We start with a 67-residue minibinder that lays its second and third helices against a cupin domain-containing protein, across a patch of loops and neighbouring strands.

Here is the target: MTRPAIGKLNIRKAFDQIDEHWSPHIAANVNGQDVRLAKIEGAFEWHHHDGVEEAFYVVKGAFTMRFRDRDVSLAEGDFIVVPAGVEHMPVADKECWIMMIENAGTLNTGAHENERTKRDLPTLKGAE

And here is the starting design: QSEEEIYNAVKEIADELEALGKGPNAVEQIRNALRVMDESDLTPKFRRLQVRYLQRLYDRGRAKKEQ

Structure prediction before any mutation:
């Protein structure tokens, strides 16, 4: 069994490869968990993930994570875990850079597919 | 600029870009943002946020059209 090559990815610089909002890109896979990067701006849709937790880390900027019962403001350096089954809607007033951790294969639109669903996510290239 | 005027302007620029075959990613972002306006239960605060985003998408779309 061939081991993957060890490579370095600078997370902040990796965002230079992302030119579309709401388009998750795979930075790494660790034990079946994707580390995904996205640029976000405006509101996404309400969604949830059955059986899957989703972590969000703010690399640059700020956004609000809306839940049905409250809103949570997140700024650079903040980290939150959305539990499985919990409906949420991220909303960013200005462009925000986020890192997500979630099971490989998790759809960005959650339990239901629609026109915003992203499949076959691009993989970010590292600097060797 | 009323919400309705911004909405219609953004829709029009997306239609123009699509007809010219320019900026398919920009067109997709506009269509998705308009769908959120139409289909999401936004409070007044977040609706105003989305309208500001639509204005920025309009400006970006106009720039793309001129490229």
């Amino acid at each position: 069994m061939t081991r993957p090559a060890i490579g370095k990815l600078n997370i902040r610089k990796a965002f230079d490869q992302i030119d579309e909002h709401w388009s998750p890109h795979i930075a790494a896979n660790v034990n079946g968990q994707d580390v995904r990067l996205a640029k976000i701006e405006g509101a996404f849709e309400w969604h949830h993930h059955d059986g899957v937790e989703e972590a969000f880390y703010v690399v640059k900027g700020a956004f609000t994570m809306r839940f049905r019962d409250r809103d949570v403001s997140l700024a650079e350096g903040d980290f939150i875990v959305v539990p499985a089954g919990v409906e949420h809607m991220p909303v960013a007033d200005k462009e925000c850079w986020i890192m997500m951790i979630e099971n490989a294969g998790t759809l960005n639109t959650g339990a239901h597919e629609n026109e915003r669903t992203k499949r076959d996510l691009p993989t970010l290239k590292g600097a060797e | 600029q009323s919400e309705e005027e911004i909405y219609n302007a953004v829709k029009e620029i997306a239609d123009e870009l699509e007809a010219l075959g320019k900026g398919p990613n920009a067109v997709e972002q506009i269509r998705n943002a308009l769908r959120v306006m139409d289909e999401s239960d936004l409070t007044p605060k977040f609706r105003r946020l989305q309208v500001r985003y639509l204005q920025r998408l309009y400006d970006r779309g106009r720039a793309k059209k001129e490229q």

Binder helix 2 faces the target loops around Glu20 and Arg116. On helix 3, Phe46 rests on the target's strands, Leu49 and Tyr53 lie beside its Gly42, and arginines pair with its Glu41 and Asp93. The structures and binding effects we discuss may be plausible, but all are computed rather than measured. Each mutant is built on, and compared with, the best design so far, which we call the parent sequence.

Our first swap, Gln29→Arg, is predicted to diminish binding sharply. The glutamine on helix 2 leans against target His21, and with arginine there the binder can no longer be placed reliably. Perhaps the longer, charged side chain fits poorly against this loop.

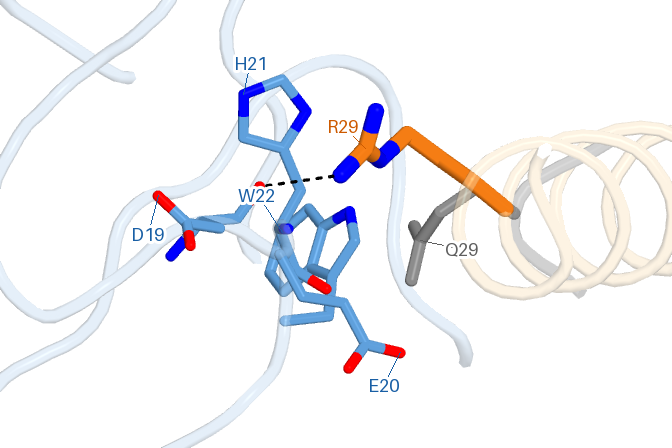
Gln29→Arg beside target Asp19, Glu20, His21 and Trp22, with the old side chain gray, the new one orange and target residues blue. These views use one predicted model apiece and draw its polar contacts as dashes; the text goes by what most predictions agree on, which may be fewer bonds.

Asn25→Lys is predicted to boost binding. Both side chains touch target Glu20, but lysine brings a positive charge, which probably suits this acidic loop. Elsewhere, binder Tyr53 settles against target His21 and forms a hydrogen bond with it. Lys25 enters the parent sequence.

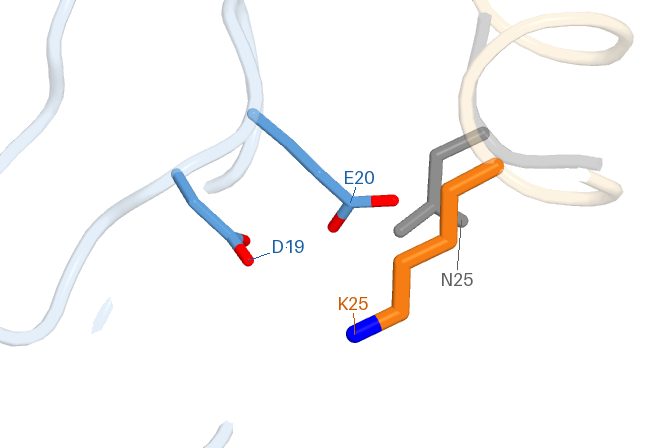
Asn25→Lys beside target Asp19 and Glu20.

The mutant Phe46→Met/Arg52→Tyr is expected to be a much weaker binder. In the parent sequence, Phe46 covers target Arg66, Asp71 and Val91, while Arg52 forms a salt bridge to target Asp93. With both replaced, no dependable arrangement emerges, and this mutant alone cannot apportion the blame.

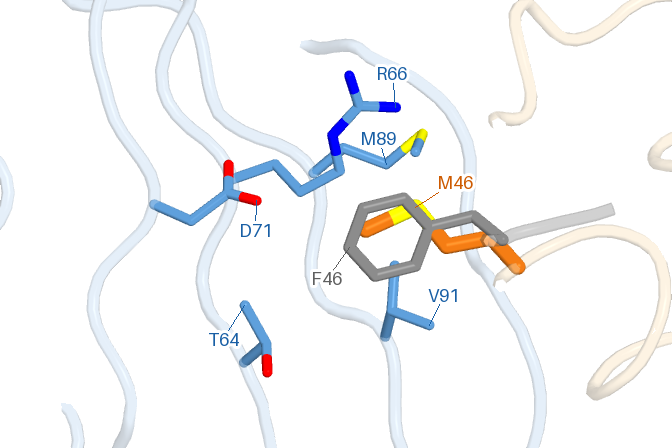
Phe46→Met among target Thr64, Arg66, Asp71, Met89 and Val91.

With Lys25→Trp/Tyr53→Arg, binding is predicted to diminish greatly. We give up the positive charge beside target Glu20, along with the ring that hydrogen-bonds to target His21 and lies over Glu41 and Gly42. Either loss could matter, and where the new side chains would sit is uncertain.

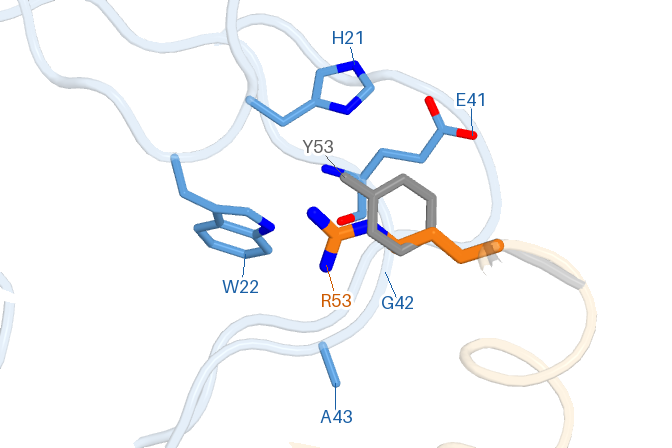
Tyr53→Arg, overlaid on the earlier design's pose, near target His21, Glu41 and Gly42.

Leu49→Ile is expected to give a stronger binder. Leucine touches target Gly42, Val91, Ala92 and Asp93, whereas isoleucine keeps only Val91 and Asp93. Branching closer to the backbone may make a better fit, though the contacts themselves do not explain the gain. We carry Ile49 forward.

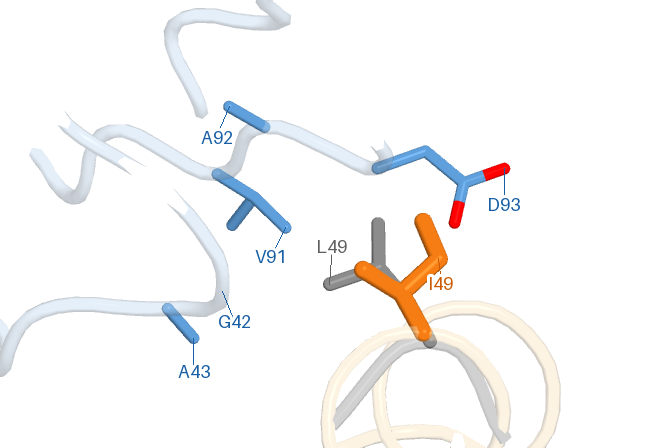
Leu49→Ile against target Gly42, Val91, Ala92 and Asp93.

Thr43→Ser/Phe46→Gln is predicted to diminish binding substantially. Binder position 43, in a loop, only grazes target Arg66 with either residue. Gln46 hydrogen-bonds to that arginine and still meets target Val91, but loses Thr64 and Asp71. A polar amide seems a poor substitute for a broad aromatic face, although the serine may contribute too.

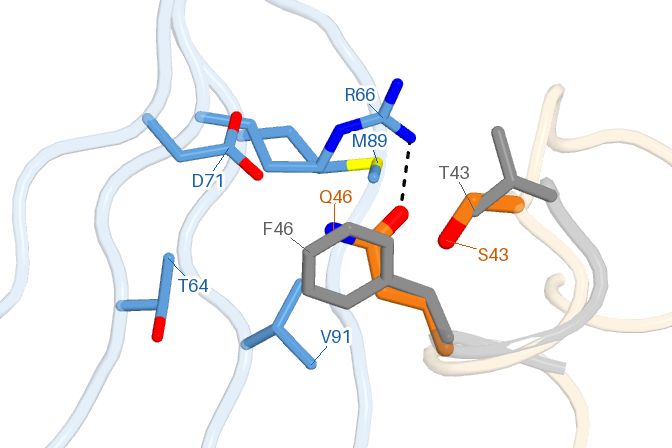
Thr43→Ser/Phe46→Gln near target Thr64, Arg66, Asp71 and Val91.

Back on helix 2, Arg35→Gln leaves predicted binding about the same. The arginine touches target Glu115 but also lies near the positive Arg116. Glutamine gives up the Glu115 contact and hydrogen-bonds to Arg116, so gain and loss may cancel.

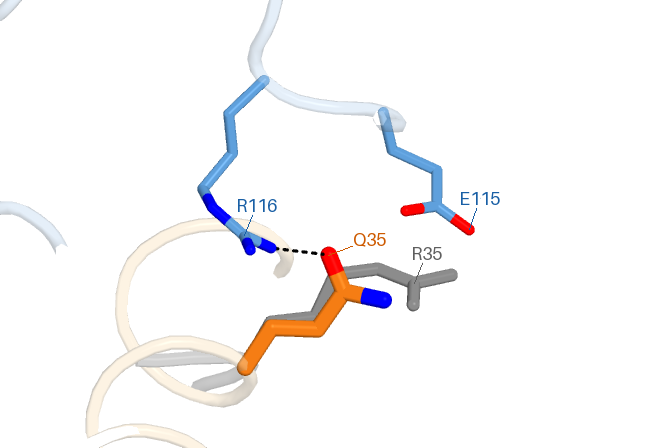
Arg35→Gln beside target Glu115 and Arg116.

Phe46→Met, now on its own, is expected to make a weaker binder. Methionine still reaches target Arg66 and Val91, but not Thr64 or Asp71. Being hydrophobic is apparently not enough here: a flat, rigid ring covers these strands more fully than a flexible chain.

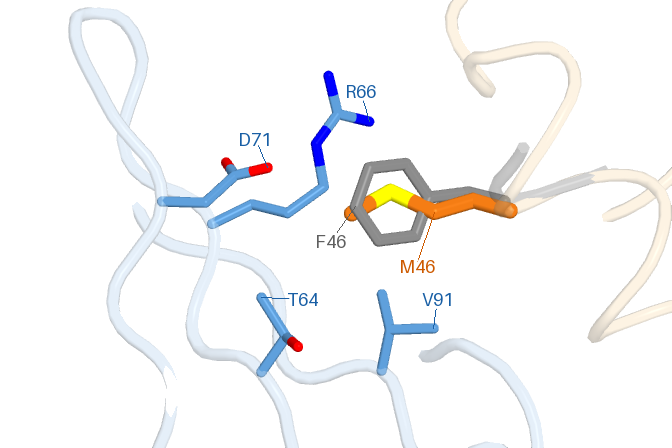
Phe46→Met against target Thr64, Arg66, Asp71 and Val91.

Gln50→Tyr is predicted to diminish binding severely. The glutamine hydrogen-bonds to the backbone of target Ala43, and the mutant finds no convincing way to sit. A backbone partner offers little freedom in distance or angle, so a bulky ring probably cannot reproduce that bond and may crowd the loop.

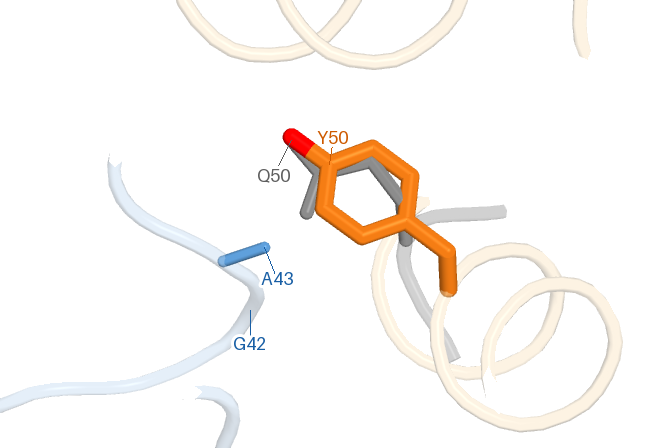
Gln50→Tyr beside target Gly42 and Ala43.

With Ile49→Ala, we expect a weaker binder. Alanine remains in contact with target Asp93 but falls short of Val91. Leucine and isoleucine both reach that valine, which suggests that this position needs enough hydrophobic bulk to span the gap.

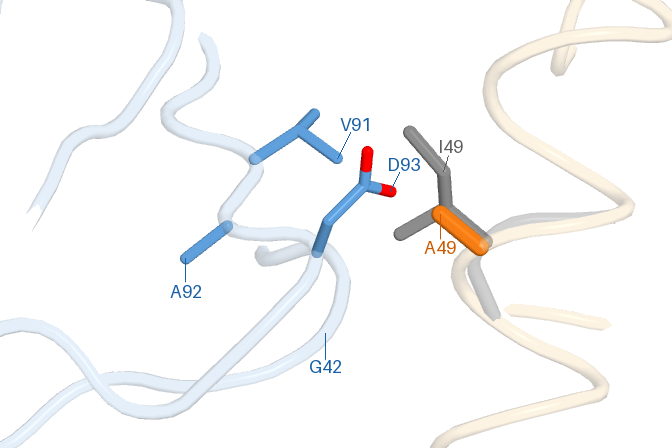
Ile49→Ala near target Gly42, Val91, Ala92 and Asp93.

Gln29→Met/Asn32→Arg is predicted to bind much as the parent sequence does. Position 29, where glutamine now touches target Glu20, adds His21. Arg32 keeps the asparagine's contact with target Arg116, forms a salt bridge to Glu20, hydrogen-bonds to the His21 backbone and meets Trp22. It also approaches the positive Lys118 of the target, which may offset those additions. Neither swap is kept.

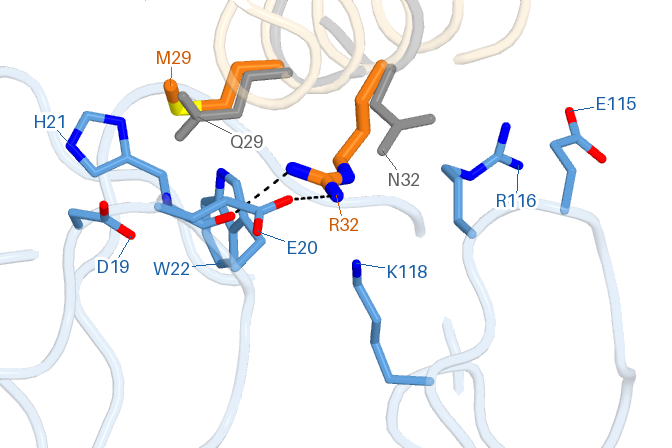
Gln29→Met/Asn32→Arg among target Glu20, His21, Trp22, Arg116 and Lys118.

Glu66→Ala has essentially no predicted effect on binding. This position lies at the far end of binder helix 3, where neither side chain engages the target consistently.

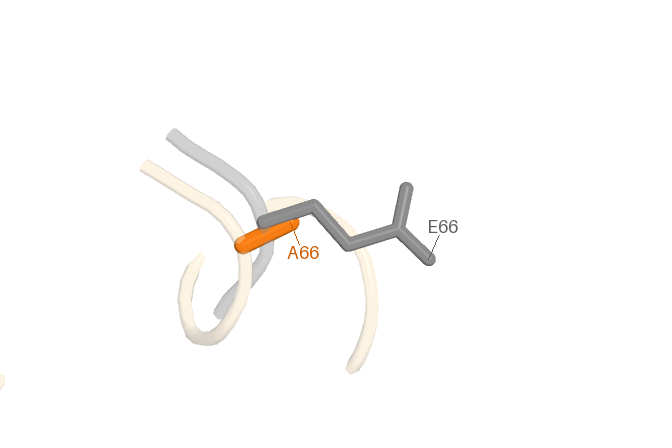
Glu66→Ala, with no target residue near enough to be drawn.

Arg52→Phe is predicted to diminish binding. The salt bridge to target Asp93 disappears, and phenylalanine finds no lasting partner in its place. What this position contributes seems to be charge, which a hydrophobic ring cannot supply.

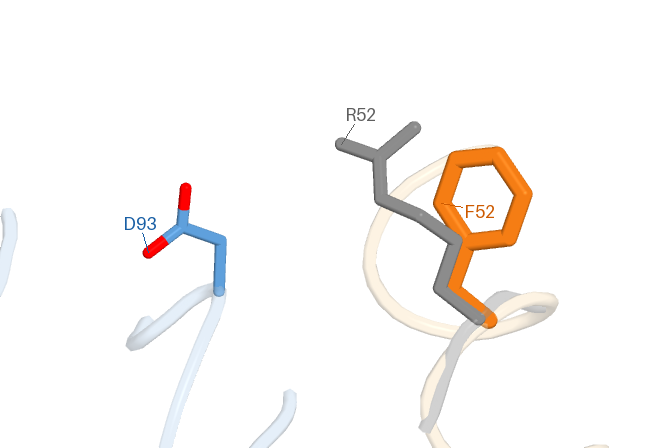
Arg52→Phe beside target Asp93.

The Arg56→Pro mutant is expected to be a far weaker binder. Arginine pairs with target Glu41 and hydrogen-bonds to the backbone of Asp93, linking two target loops. Proline can do neither and probably distorts helix 3 as well, which would explain why the binder's placement becomes uncertain.

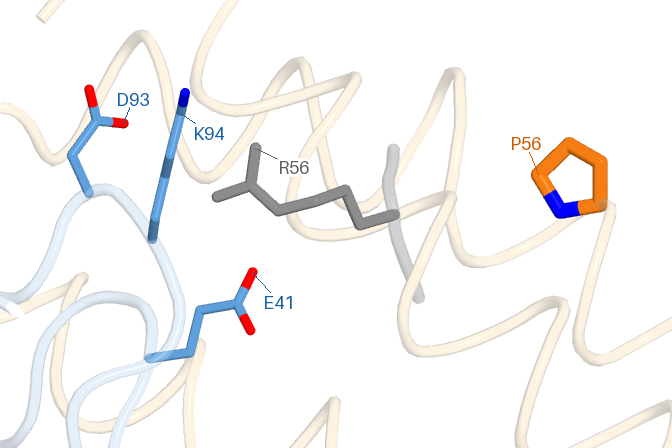
Arg56→Pro, overlaid on the earlier design's pose, near target Glu41, Asp93 and Lys94.

For Gln29→Ala/Arg35→Asn, predicted binding is roughly unchanged. Alanine lets go of target Glu20, while Asn35 hydrogen-bonds to target Glu115 and removes a positive charge from beside Arg116. Either the swaps compensate for each other, or neither matters much.

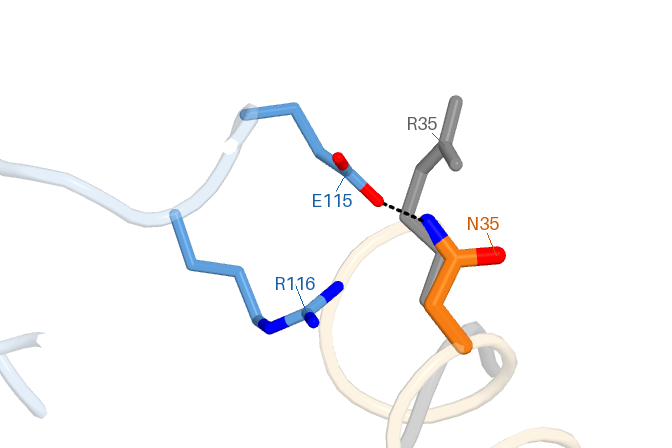
Arg35→Asn beside target Glu115 and Arg116.

Glu28→Arg/Gln29→Met is predicted to boost binding. Glu28 pairs with target Lys118 but sits near the negative Glu20, and arginine reverses this, pairing with Glu20 while sitting near Lys118. Met29 keeps target Glu20 and adds His21. Elsewhere, binder Lys25 reaches target Asp19, and binder Glu39 loses a salt bridge to target Arg116. Since Met29 brought no net gain alongside Arg32, the charge reversal is a tempting explanation, but neither swap is tested alone. Both join the parent sequence.

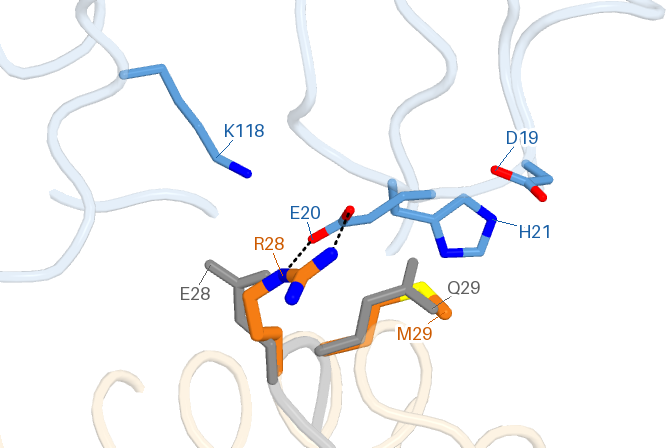
Glu28→Arg/Gln29→Met among target Asp19, Glu20, His21 and Lys118.

Lys25→Phe/Tyr53→His is expected to be a much weaker binder. Phe25 still touches target Asp19 and Glu20 but cannot keep the lysine's salt bridge to Asp19. His53 hydrogen-bonds to the side chain and backbone of target Glu41, yet loses His21. Meanwhile binder Arg56 gains a salt bridge to target Asp93, and binder Arg35 no longer rests against Glu115. Both swaps give up interactions with the target's Asp19 to His21 stretch, a plausible source of the damage.

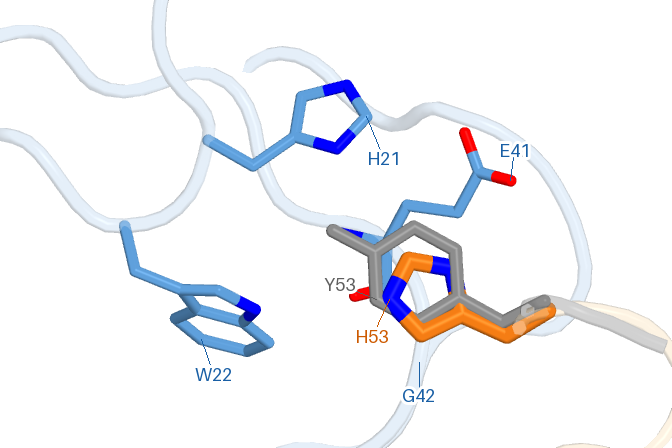
Tyr53→His near target His21, Trp22, Glu41 and Gly42.

Arg35→Tyr is predicted to leave binding about where it is. The arginine, by now in a salt bridge with target Glu115, gives way to a ring that touches target Glu45 and Arg116 and hydrogen-bonds to the latter. Binder Val36 also picks up target Phe44. Position 35 apparently trades partners at little cost or profit.

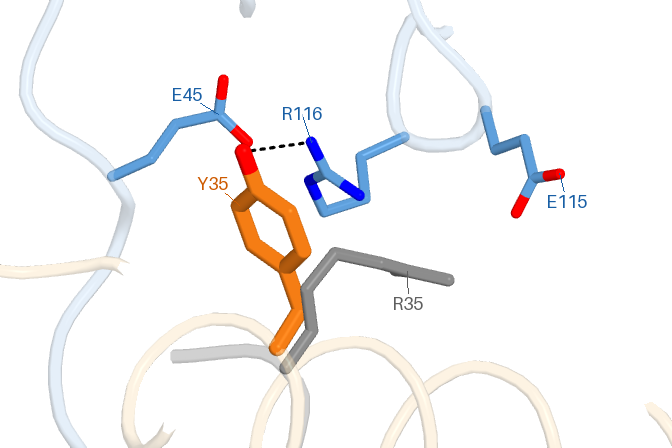
Arg35→Tyr among target Glu45, Glu115 and Arg116.

With Glu39→Thr/Phe46→Tyr, expected binding stays about level. Neither residue at binder position 39 holds on to the target. Tyr46 preserves the ring's contacts with target Thr64, Arg66, Asp71 and Val91 and adds a hydrogen bond to Asp71, while binder Arg35 is no longer close to target Arg116. The new bond may merely replace one to water, and the parent sequence stands.

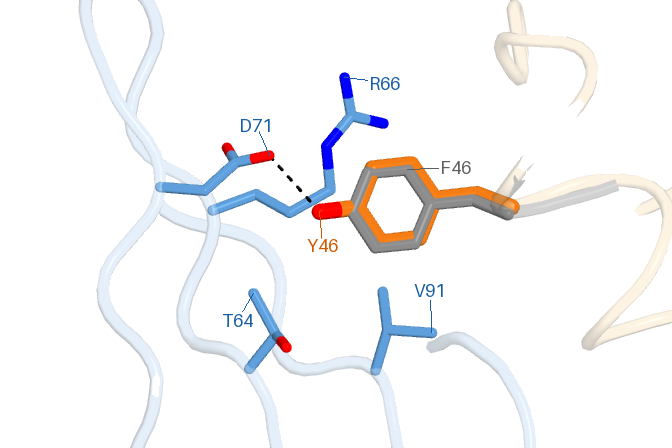
Phe46→Tyr against target Thr64, Arg66, Asp71 and Val91.

The best design overall therefore carries Asn25→Lys/Glu28→Arg/Gln29→Met/Leu49→Ile. It is expected to be a far stronger binder than the starting design, and its interface is predicted with confidence.

Here is its sequence: QSEEEIYNAVKEIADELEALGKGPKAVRMIRNALRVMDESDLTPKFRRIQVRYLQRLYDRGRAKKEQ

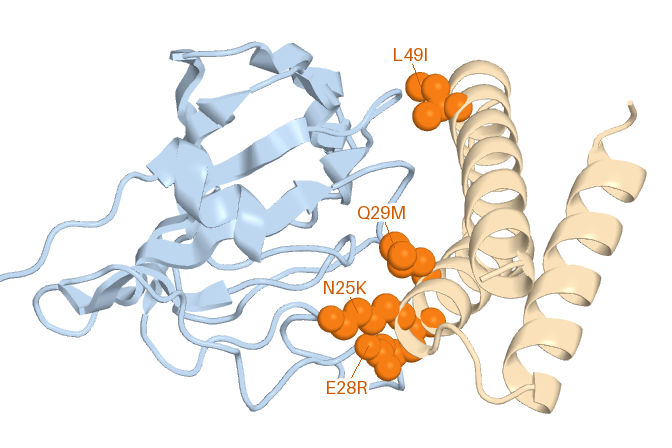
The whole final complex, with the target pale blue, the binder pale orange and the side chains that differ from the start as orange spheres.

So what does this target want from a binder? On helix 3, the predictions favor an aromatic ring at position 46 to cover the target's strands, and isoleucine at 49 to meet its Val91. They favor keeping Gln50 for the backbone of target Ala43, and Arg52 and Arg56 for target Asp93 and Glu41. Tyr53, against target His21, also looks worth keeping, although it is only ever changed together with Lys25.

On helix 2, they favor positive charge facing the target's Asp19 and Glu20: lysine at 25, and arginine at 28 accompanied by methionine at 29. Placement matters, since arginine at 29 fares badly and the mutant with arginine at 32 gains nothing. Binder position 35 accepts varied side chains, and 39 and 66 appear to matter little.

Finally, the predictions argue against removing the ring at 46, shrinking 49 to alanine, putting a bulky ring at 50, stripping the charge from 52, or placing proline in the helix at 56. Extra contacts alone do not ensure stronger predicted binding.